How does a small helical protein recognize a surface made mostly of loops? The site considered here mixes exposed backbone, small polar side chains, positive charges and a little nonpolar surface, and a partner has to accommodate them all at once. It belongs to the S subunit of a type I restriction-modification system from Bacilli, and the sequence used may be just one domain of that protein. All structures and binding effects described here are inferred by computation, not observed.

Target sequence: MKIFFNIDNWEQRKLGELVHGFNYGLNAAATSFDGENKYLRITDIDDSSHEFIQDGVTSPETDLENADDYLLHEGDILFVRTGASVGKTYRYKYSDGKVYYAGFLIKASIKSEFDSEFVFQNTLTDRYNKFIKVISQRSGQPGVNAEEYRTFQILIPSFEEQNEIGRLLKKK

Starting binder, a 73-residue miniprotein: MNALEWLKEFLKELIKMESGDVEEARVVIRDYAVNISKSELEDLYEELKEEAEKASPFARKIIKILKEIIEER

Backbone model:
């Protein structure tokens, strides 16, 4: 399939317009893995691959009966909100299993009319890294909070262009 | 904002928490502490220790982590 990339037709949108919401994670300790319920913490996101490294995976040490809001689903992207790795991201993939995320992370639930891989790839750019540097210096709070992440601007092409760009960049 | 200001605000957040992951907090505290002098860390510990001791069991573990990091220096 041949796709024309016409940058003149791309529209600048804030990340906050692309999501159903931003939600902070569980404030629970980690415990030994229970065989089902995985707990993703900032140290579990590989700095280079941005994948969930599951060697030594843990489970949340809390009652999960009413914790569905802390589950990851297809289209979700996690953002590290604090520490030296503030701005680090992870895109949920179904093959990672049943995953809850920890409180130093923010979940962005990407709307279905946008391609979540395309959005994720925009968090791997120099433009994003510059945004993180600038916004964290202007904050009176540690790290980057949900309201600040909402302001990151992405050039949005057609959905078909998003799909193709996302697919091409995913293997890198 | 400098590393000391970031660490202080982060510790204030942690002290207010009822629970959390101690080892993740240790990683973040170490990250901030890399660029902070021992004497600045000691001043911060003295500033926060009494509030942390009176707070949750999690907060008490957090202030202990800060003390351990200082002693390693």
């Amino acid at each position: 399939m041949k796709i024309f990339f016409n940058i003149d037709n791309w529209e600048q949108r804030k990340l906050g317009e692309l999501v159903h919401g931003f939600n902070y994670g569980l404030n629970a300790a980690a415990t030994s893995f229970d065989g089902e319920n995985k707990y993703l913490r900032i140290t579990d996101i590989d700095d280079s691959s941005h994948e969930f490294i599951q060697d030594g995976v843990t489970s949340p040490e809390t009652d999960l009966e009413n914790a569905d809001d802390y589950l990851l689903h297809e289209g979700d992207i996690l953002f590290v909100r604090t520490g030296a790795s503030v701005g680090k991201t992870y895109r949920y993939k179904y093959s990672d299993g049943k995953v809850y995320y920890a409180g130093f992370l923010i979940k962005a639930s990407i709307k279905s009319e946008f391609d979540s891989e395309f959005v994720f790839q925009n968090t791997l750019t120099d433009r994003y890294n510059k945004f993180i540097k600038v916004i964290s210096q202007r904050s009176g709070q540690p790290g980057v909070n949900a309201e600040e992440y909402r302001t990151f601007q992405i050039l949005i092409p057609s959905f078909e262009e998003q799909n193709e760009i996302g697919r091409l960049l995913k293997k890198k | 904002m400098n590393a000391l200001e970031w660490l202080k605000e982060f510790l204030k957040e942690l002290i207010k928490m009822e629970s959390g992951d101690v080892e993740e907090a240790r990683v973040v505290i170490r990250d901030y502490a890399v660029n902070i002098s021992k004497s600045e860390l000691e001043d911060l510990y003295e500033e926060l220790k009494e509030e942390a001791e009176k707070a949750s069991p999690f907060a008490r573990k957090i202030i202990k982590i800060l003390k351990e990091i200082i002693e390693e220096r």

The binder meets the target mainly through its first two helices and the loop between them. Each variant carries mutations in the binder and is compared with the parent sequence, meaning the best design up to that point.

The first mutation, V28Y, replaces a valine in helix 2 that rests against the target's Thr82 and Phe104. The variant comes out far behind in the prediction. No reliable bound arrangement emerges, so its contacts cannot be read, but a tyrosine ring is probably too large for the space that valine fills.

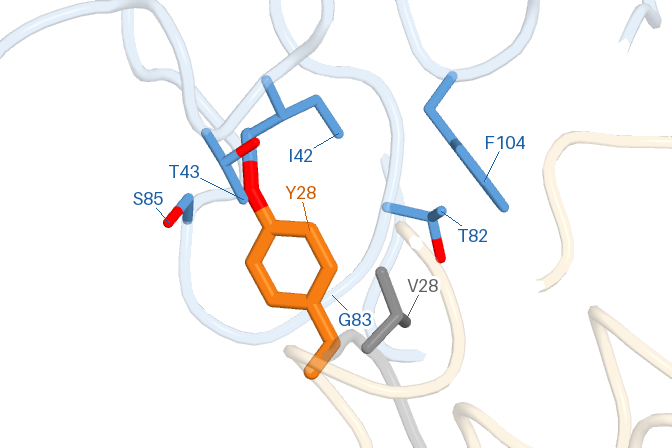
V28Y with the old side chain in gray, the new one in orange and the target's residues in blue, including Thr82, Gly83 and Phe104. Each close-up shows one of several predicted models, with close polar atoms joined by dashes; the text goes by what most predictions agree on, which may be fewer bonds.

Phe10, in the binder's helix 1, lies against the same two target residues. With F10N, the binder is predicted to bind more weakly. The asparagine forms a hydrogen bond to the target's Thr82 but no longer reaches Phe104, which suggests that a polar contact does not repay the loss of aromatic packing here.

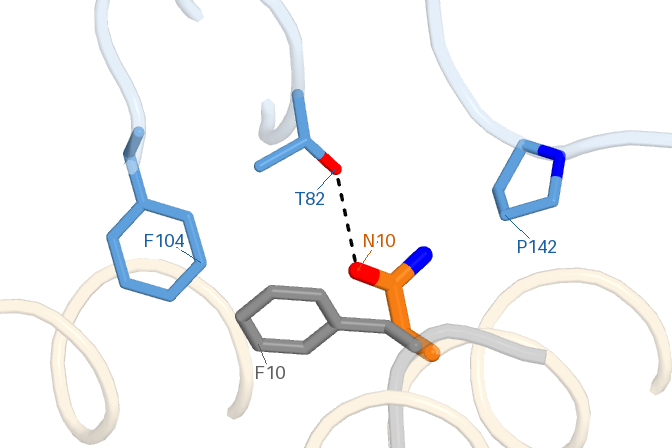
F10N beside the target's Thr82, Phe104 and Pro142.

E9G+M17K+D21S alters a helix position and two loop positions. In the parent sequence, Glu9 touches the target's Pro142, Met17 leans on its Asn27, and Asp21 packs against its Arg41 and forms a salt bridge with it. Predicted binding is much weaker, and the model finds no convincing placement. Glycine may loosen the helix, and the charge changes may suit an arginine-bearing site poorly, but the causes cannot be separated.

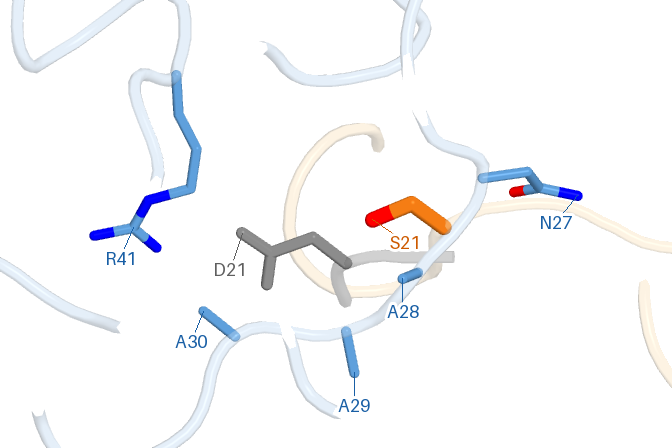
D21S among the target's Asn27, Ala28, Ala29, Ala30 and Arg41.

E24Y changes a helix 2 glutamate that lies against the target's Arg41, Ile42 and Phe104 and hydrogen-bonds to Thr43 and the backbone of Ile42. This variant falls far behind in the prediction, and its position on the target is uncertain. A carboxylate can accept hydrogen bonds from several directions in a small space, an arrangement that a bulky, neutral ring is unlikely to reproduce.

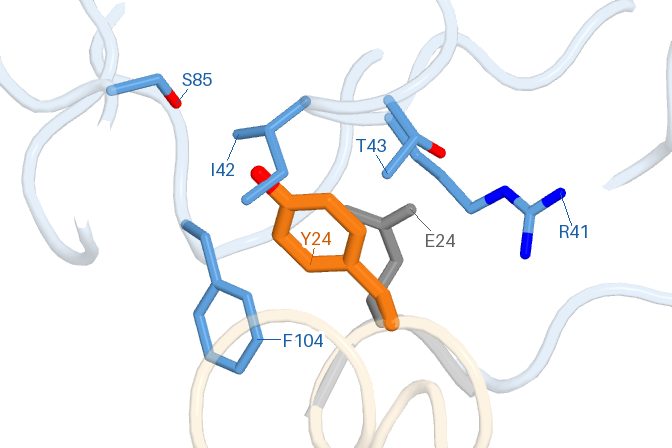
E24Y laid onto the earlier design's pose, with the target's Arg41, Ile42, Thr43 and Phe104.

Trp6, in the binder's helix 1, spreads across the target's Ser136, Gln141, Pro142 and Gly143. The mutation W6Q is predicted to tighten binding and enters the parent sequence. Glutamine only grazes Pro142, while the binder's Met1 gains contact with the target's Gln141. This largely polar stretch of the target may be better served by a slender, flexible neighbor than by a large ring, even though direct contact shrinks.

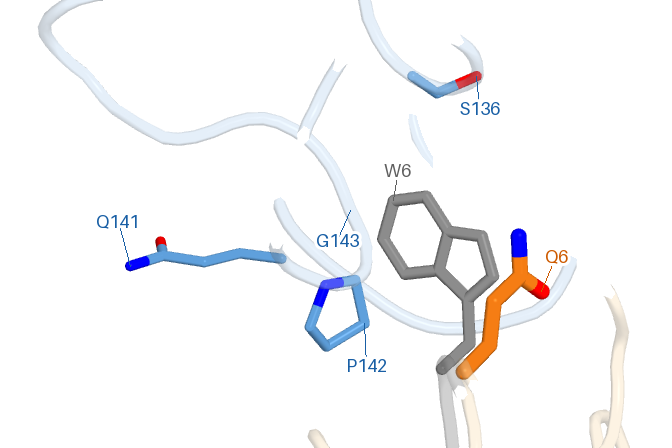
W6Q next to the target's Ser136, Gln141, Pro142 and Gly143.

I62M lies in helix 4, where the isoleucine has no lasting contact with the target. The variant comes out ahead in the prediction and becomes the parent sequence. Methionine also stays clear of the target, although the binder's Val28 now touches the target's Gly83. A small adjustment of the helical bundle is possible, but the contacts do not establish a cause.

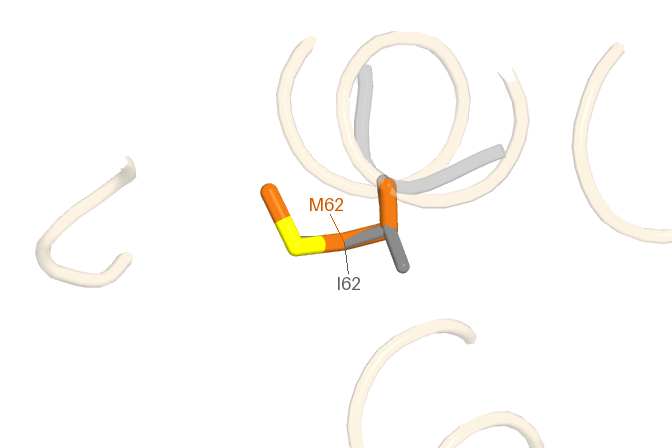
I62M, with no target residue near enough to be drawn.

D21P removes the loop aspartate that pairs with the target's Arg41. The prediction puts this variant behind. Proline settles against the target's Phe104, but the salt bridge is gone, the binder's Glu24 loses a hydrogen bond to the target's Thr43, and its Val28 leaves Phe104. Losing the charge and stiffening the loop probably both matter, with the disturbance extending into helix 2.

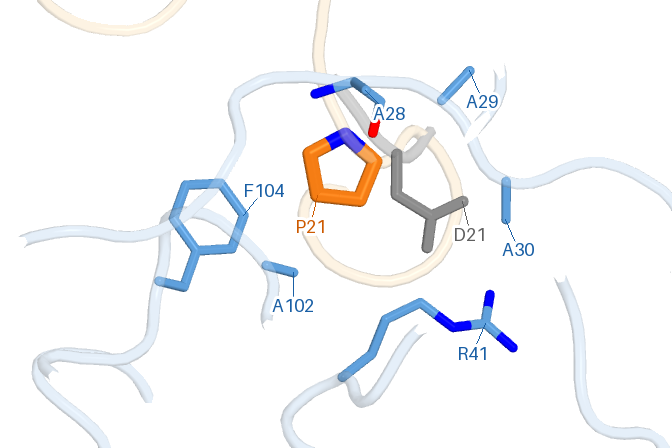
D21P with the target's Ala28, Ala29, Ala30, Arg41 and Phe104.

I36V trims a methyl group from a loop residue that makes no steady contact with the target. The binder is predicted to bind more tightly, and the valine is kept. It too sits away from the interface, yet the binder's Asp21 gains a hydrogen bond to the backbone of the target's Ala30. Any link between these positions is presumably indirect.

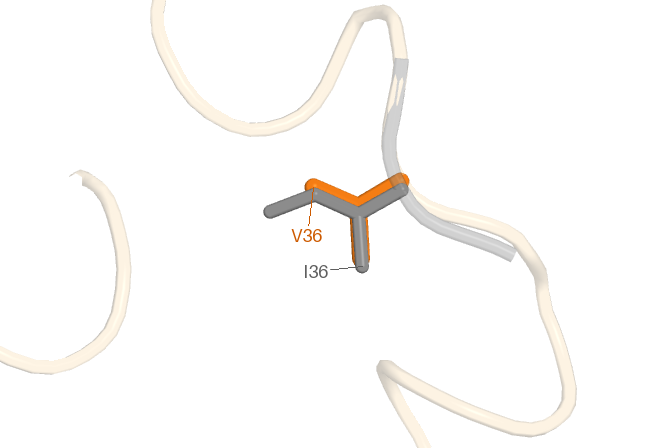
I36V, with no target residue within drawing range.

In M1N+F10V+E13D, all three side chains become shorter. Beforehand, the binder's Met1 covers the target's Gly140, Gln141 and Pro142, Phe10 meets Thr82 and Phe104, and Glu13 forms a salt bridge with Arg81. The combination comes out behind in the prediction. Neither Asn1 nor Asp13 holds a contact, and Val10 touches the target's Pro142 in place of the former partners. Insufficient reach is a plausible common cause, though no single mutation can be blamed.

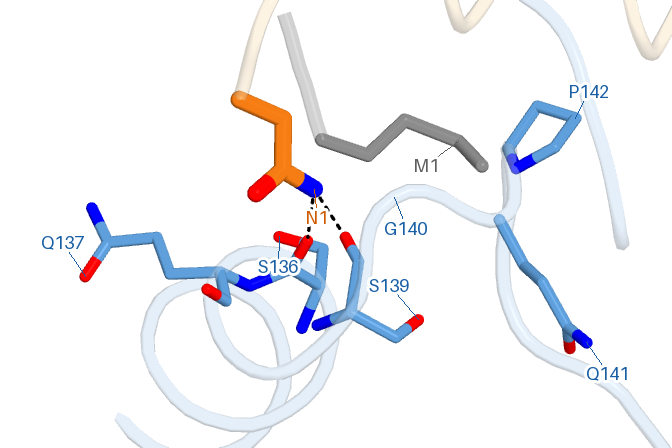
M1N near the target's Gly140, Gln141 and Pro142.

A25S+R60K+M62A combines a mutation in helix 2, where Ala25 touches the target's Phe104, with two in helix 4 at residues that have no regular target partner. Predicted binding is tighter, and all three pass into the parent sequence. Ser25 only brushes Phe104, while Lys60 and Ala62 remain off the interface. The binder's Asp21 and Tyr32 even give up hydrogen bonds to the target's backbone at Ala28 and Gly143, respectively. The contacts do not explain the gain, which belongs to the set as a whole.

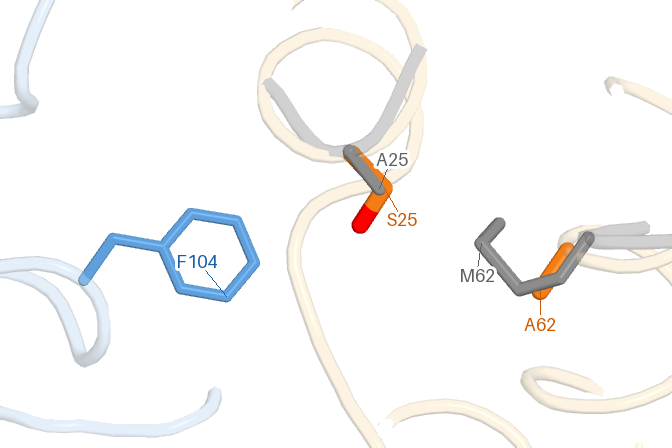
A25S and M62A, shown with the target's Phe104.

F10M offers a flexible nonpolar chain in place of the ring that now rests on the target's Phe104. The variant is predicted to bind more weakly. Methionine skims the target's Thr82 and Pro142 and misses Phe104, although the binder's Tyr32 recovers its hydrogen bond to the backbone of Gly143. Asparagine and valine also miss Phe104 from this position, so the ring's shape and reach seem to matter beyond its nonpolar character.

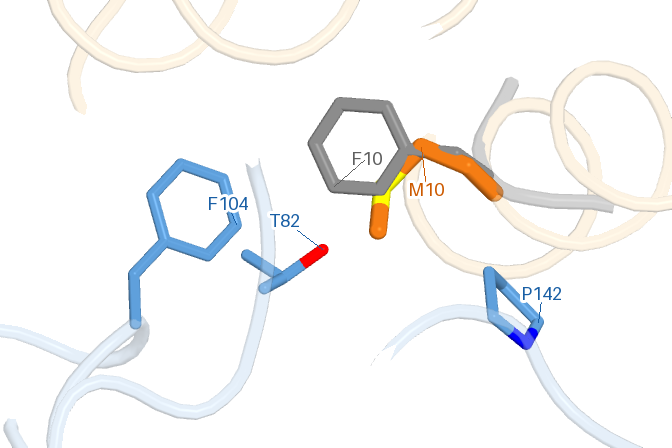
F10M between the target's Thr82, Phe104 and Pro142.

E24H returns to the glutamate that nestles against the target's Arg41, Ile42 and Phe104, now hydrogen-bonded to the backbones of Ile42 and Thr43 as well as the Thr43 side chain. Histidine leaves the binder far behind in the prediction. It preserves the packing and the bond to Ile42 but loses the bonds to Thr43, and the binder's Tyr32 stops packing against the target's Gly83. Filling this space is apparently insufficient without the carboxylate's charge and hydrogen-bonding geometry.

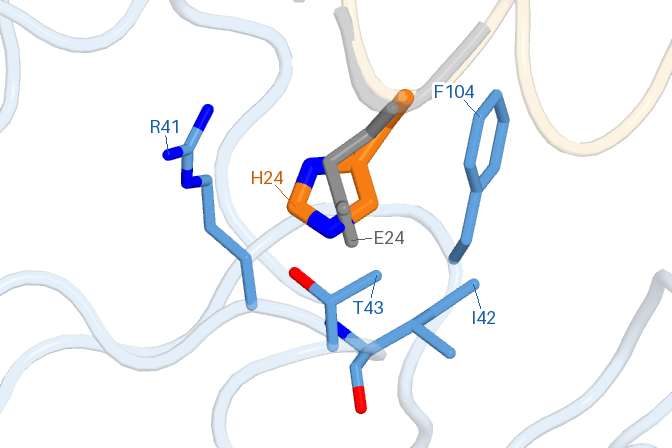
E24H with the target's Arg41, Ile42, Thr43 and Phe104.

Q6Y places a tyrosine where the binder's glutamine now rests on the target's Pro142. The result is weaker predicted binding. Tyrosine packs against the target's Gln141 and Pro142 and hydrogen-bonds to the backbone of Ser136, but the binder's Met1 loses Pro142 and its Glu24 no longer packs against Ile42. As with tryptophan, a large ring here may make its own contacts at the expense of the wider fit.

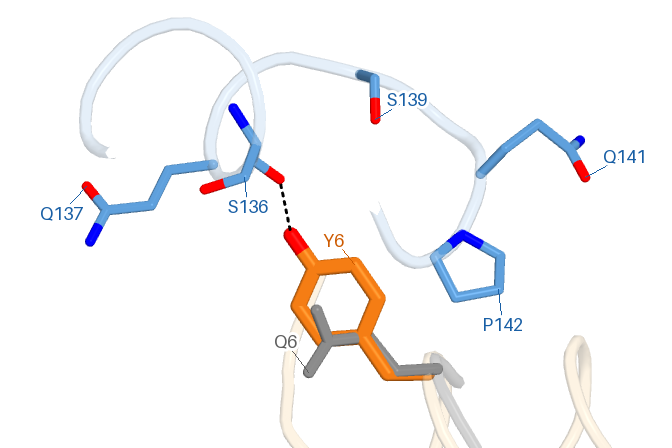
Q6Y alongside the target's Ser136, Gln141 and Pro142.

E13L exchanges the helix 1 glutamate paired with the target's Arg81 for a nonpolar residue of similar size. The variant is predicted to bind much more weakly. Leucine makes only glancing contact with the arginine and cannot complement its charge. Together with the contact lost by aspartate earlier, this suggests that the pairing needs both a negative charge and glutamate's length.

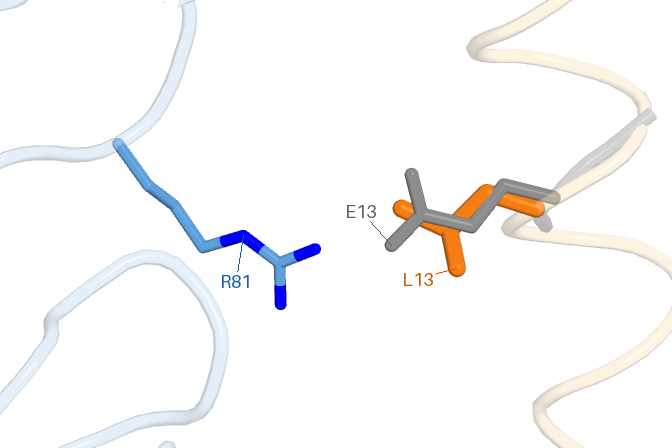
E13L facing the target's Arg81.

M17L+S19D+E24W involves the connecting loop and helix 2. In the parent sequence, Met17 touches the target's Asn27, Ser19 hydrogen-bonds to that residue's backbone, and Glu24 holds Ile42 and Thr43. The prediction places the variant far behind and yields no dependable complex. Tryptophan is a likely contributor, given the results for tyrosine and histidine at position 24, but the loop mutations may add costs of their own.

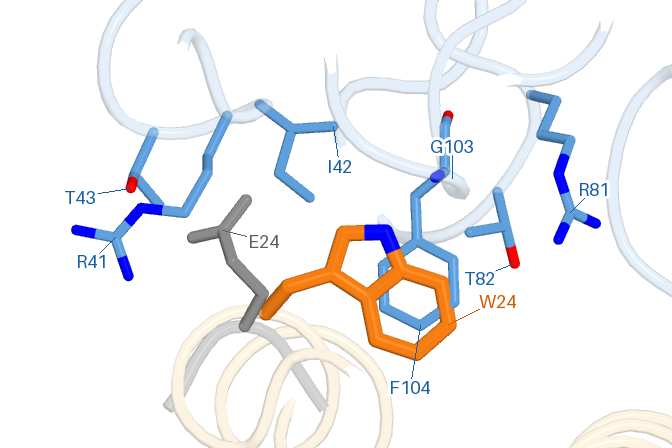
E24W laid onto the earlier design's pose, with the target's Arg41, Ile42, Thr43 and Phe104.

G20L adds a side chain to a loop glycine that lightly touches the target's Asn27, Ala28 and Ala29. Much weaker binding is predicted. Leucine packs against the target's Asn27 and Phe104, and the binder's Asp21 gains contacts with Ala28 and Ala29. However, the binder's Met17 and Ser19 both release Asn27, and its Glu24 loses the bond to the Thr43 backbone. The loop seems to rearrange, perhaps because its original course depends on glycine's small size and backbone freedom.

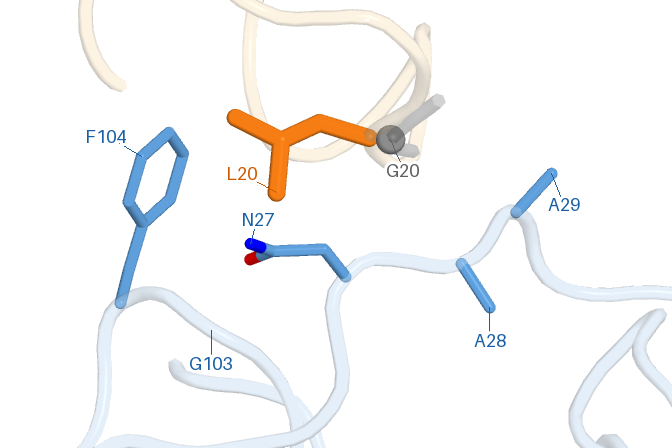
G20L near the target's Asn27, Ala28, Ala29 and Phe104.

Tyr32, in the binder's helix 2, hydrogen-bonds to the target's Thr82 and the backbone of Gly83 while lying against Gly83 and Pro142. Y32S, which keeps a hydroxyl but removes the ring, comes out far behind in the prediction. Serine scarcely reaches Gly83, and the binder's Asp21, Glu24 and Val28 each lose a contact, although Asp21 picks up the target's Ala29. The ring probably both supplies packing surface and carries the hydroxyl to its partners.

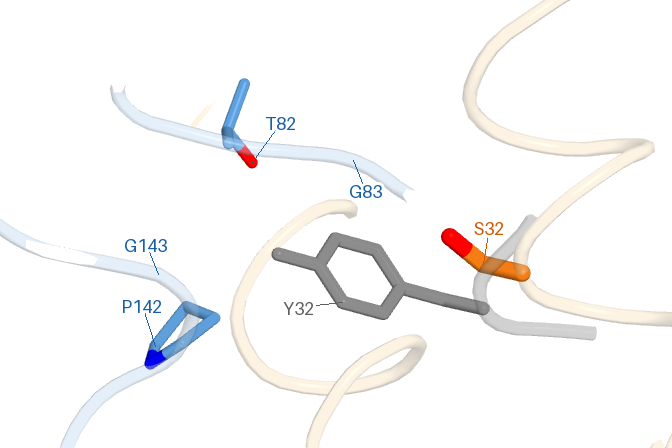
Y32S with the target's Thr82, Gly83, Pro142 and Gly143.

L14N puts an amide in place of a helix 1 leucine that lies against the target's Phe104. The variant is predicted to bind more weakly. Asparagine hardly touches the ring, and the binder's Val28 loses it too. The binder's Asp21 gains a backbone hydrogen bond to the target's Ala28 but stops packing against Arg41, while Glu24 loses its bond to the Thr43 backbone. A polar group likely disrupts the nonpolar cluster around Phe104.

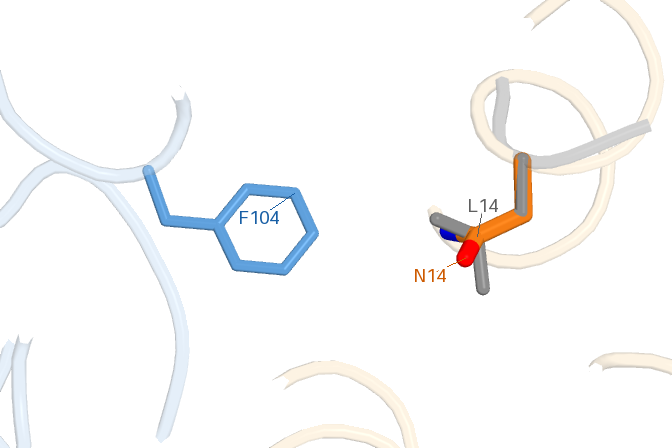
L14N beside the target's Phe104.

The best design overall is the one reached with A25S+R60K+M62A. It differs from the start by W6Q+A25S+I36V+R60K+I62A, comes out far ahead of it in the prediction, and has a confidently modelled interface.

Final binder: MNALEQLKEFLKELIKMESGDVEESRVVIRDYAVNVSKSELEDLYEELKEEAEKASPFAKKAIKILKEIIEER

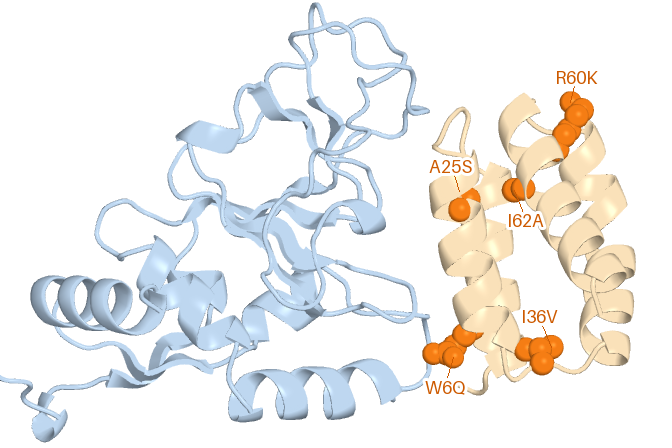
The final complex, with the target in pale blue, the binder in pale orange and the side chains that differ from the start as orange spheres.

For this target, the predictions favor a closely fitted nonpolar center bordered by acidic side chains. The binder's Phe10, Leu14 and Val28 gather around the target's Phe104, with an aromatic ring preferred at position 10, a nonpolar chain at 14 and a compact one at 28. At the border, the binder's Glu13 pairs with the target's Arg81, Asp21 pairs with Arg41, and Glu24 hydrogen-bonds to Ile42 and Thr43. The binder's Tyr32 joins packing to hydrogen bonding at the target's Thr82 and Gly83, and Gly20 appears to let the connecting loop lie against Asn27.

The predictions disfavor rings at binder positions 24 and 28, bulk at 20, polar replacements at 10 and 14, a short side chain at 32, and the loss of any of those three carboxylates. At position 6 they prefer glutamine to either aromatic residue tried. Mutations away from the interface can also help, for reasons the contacts leave open. A new contact, by contrast, is no assurance of tighter predicted binding when it displaces those around it.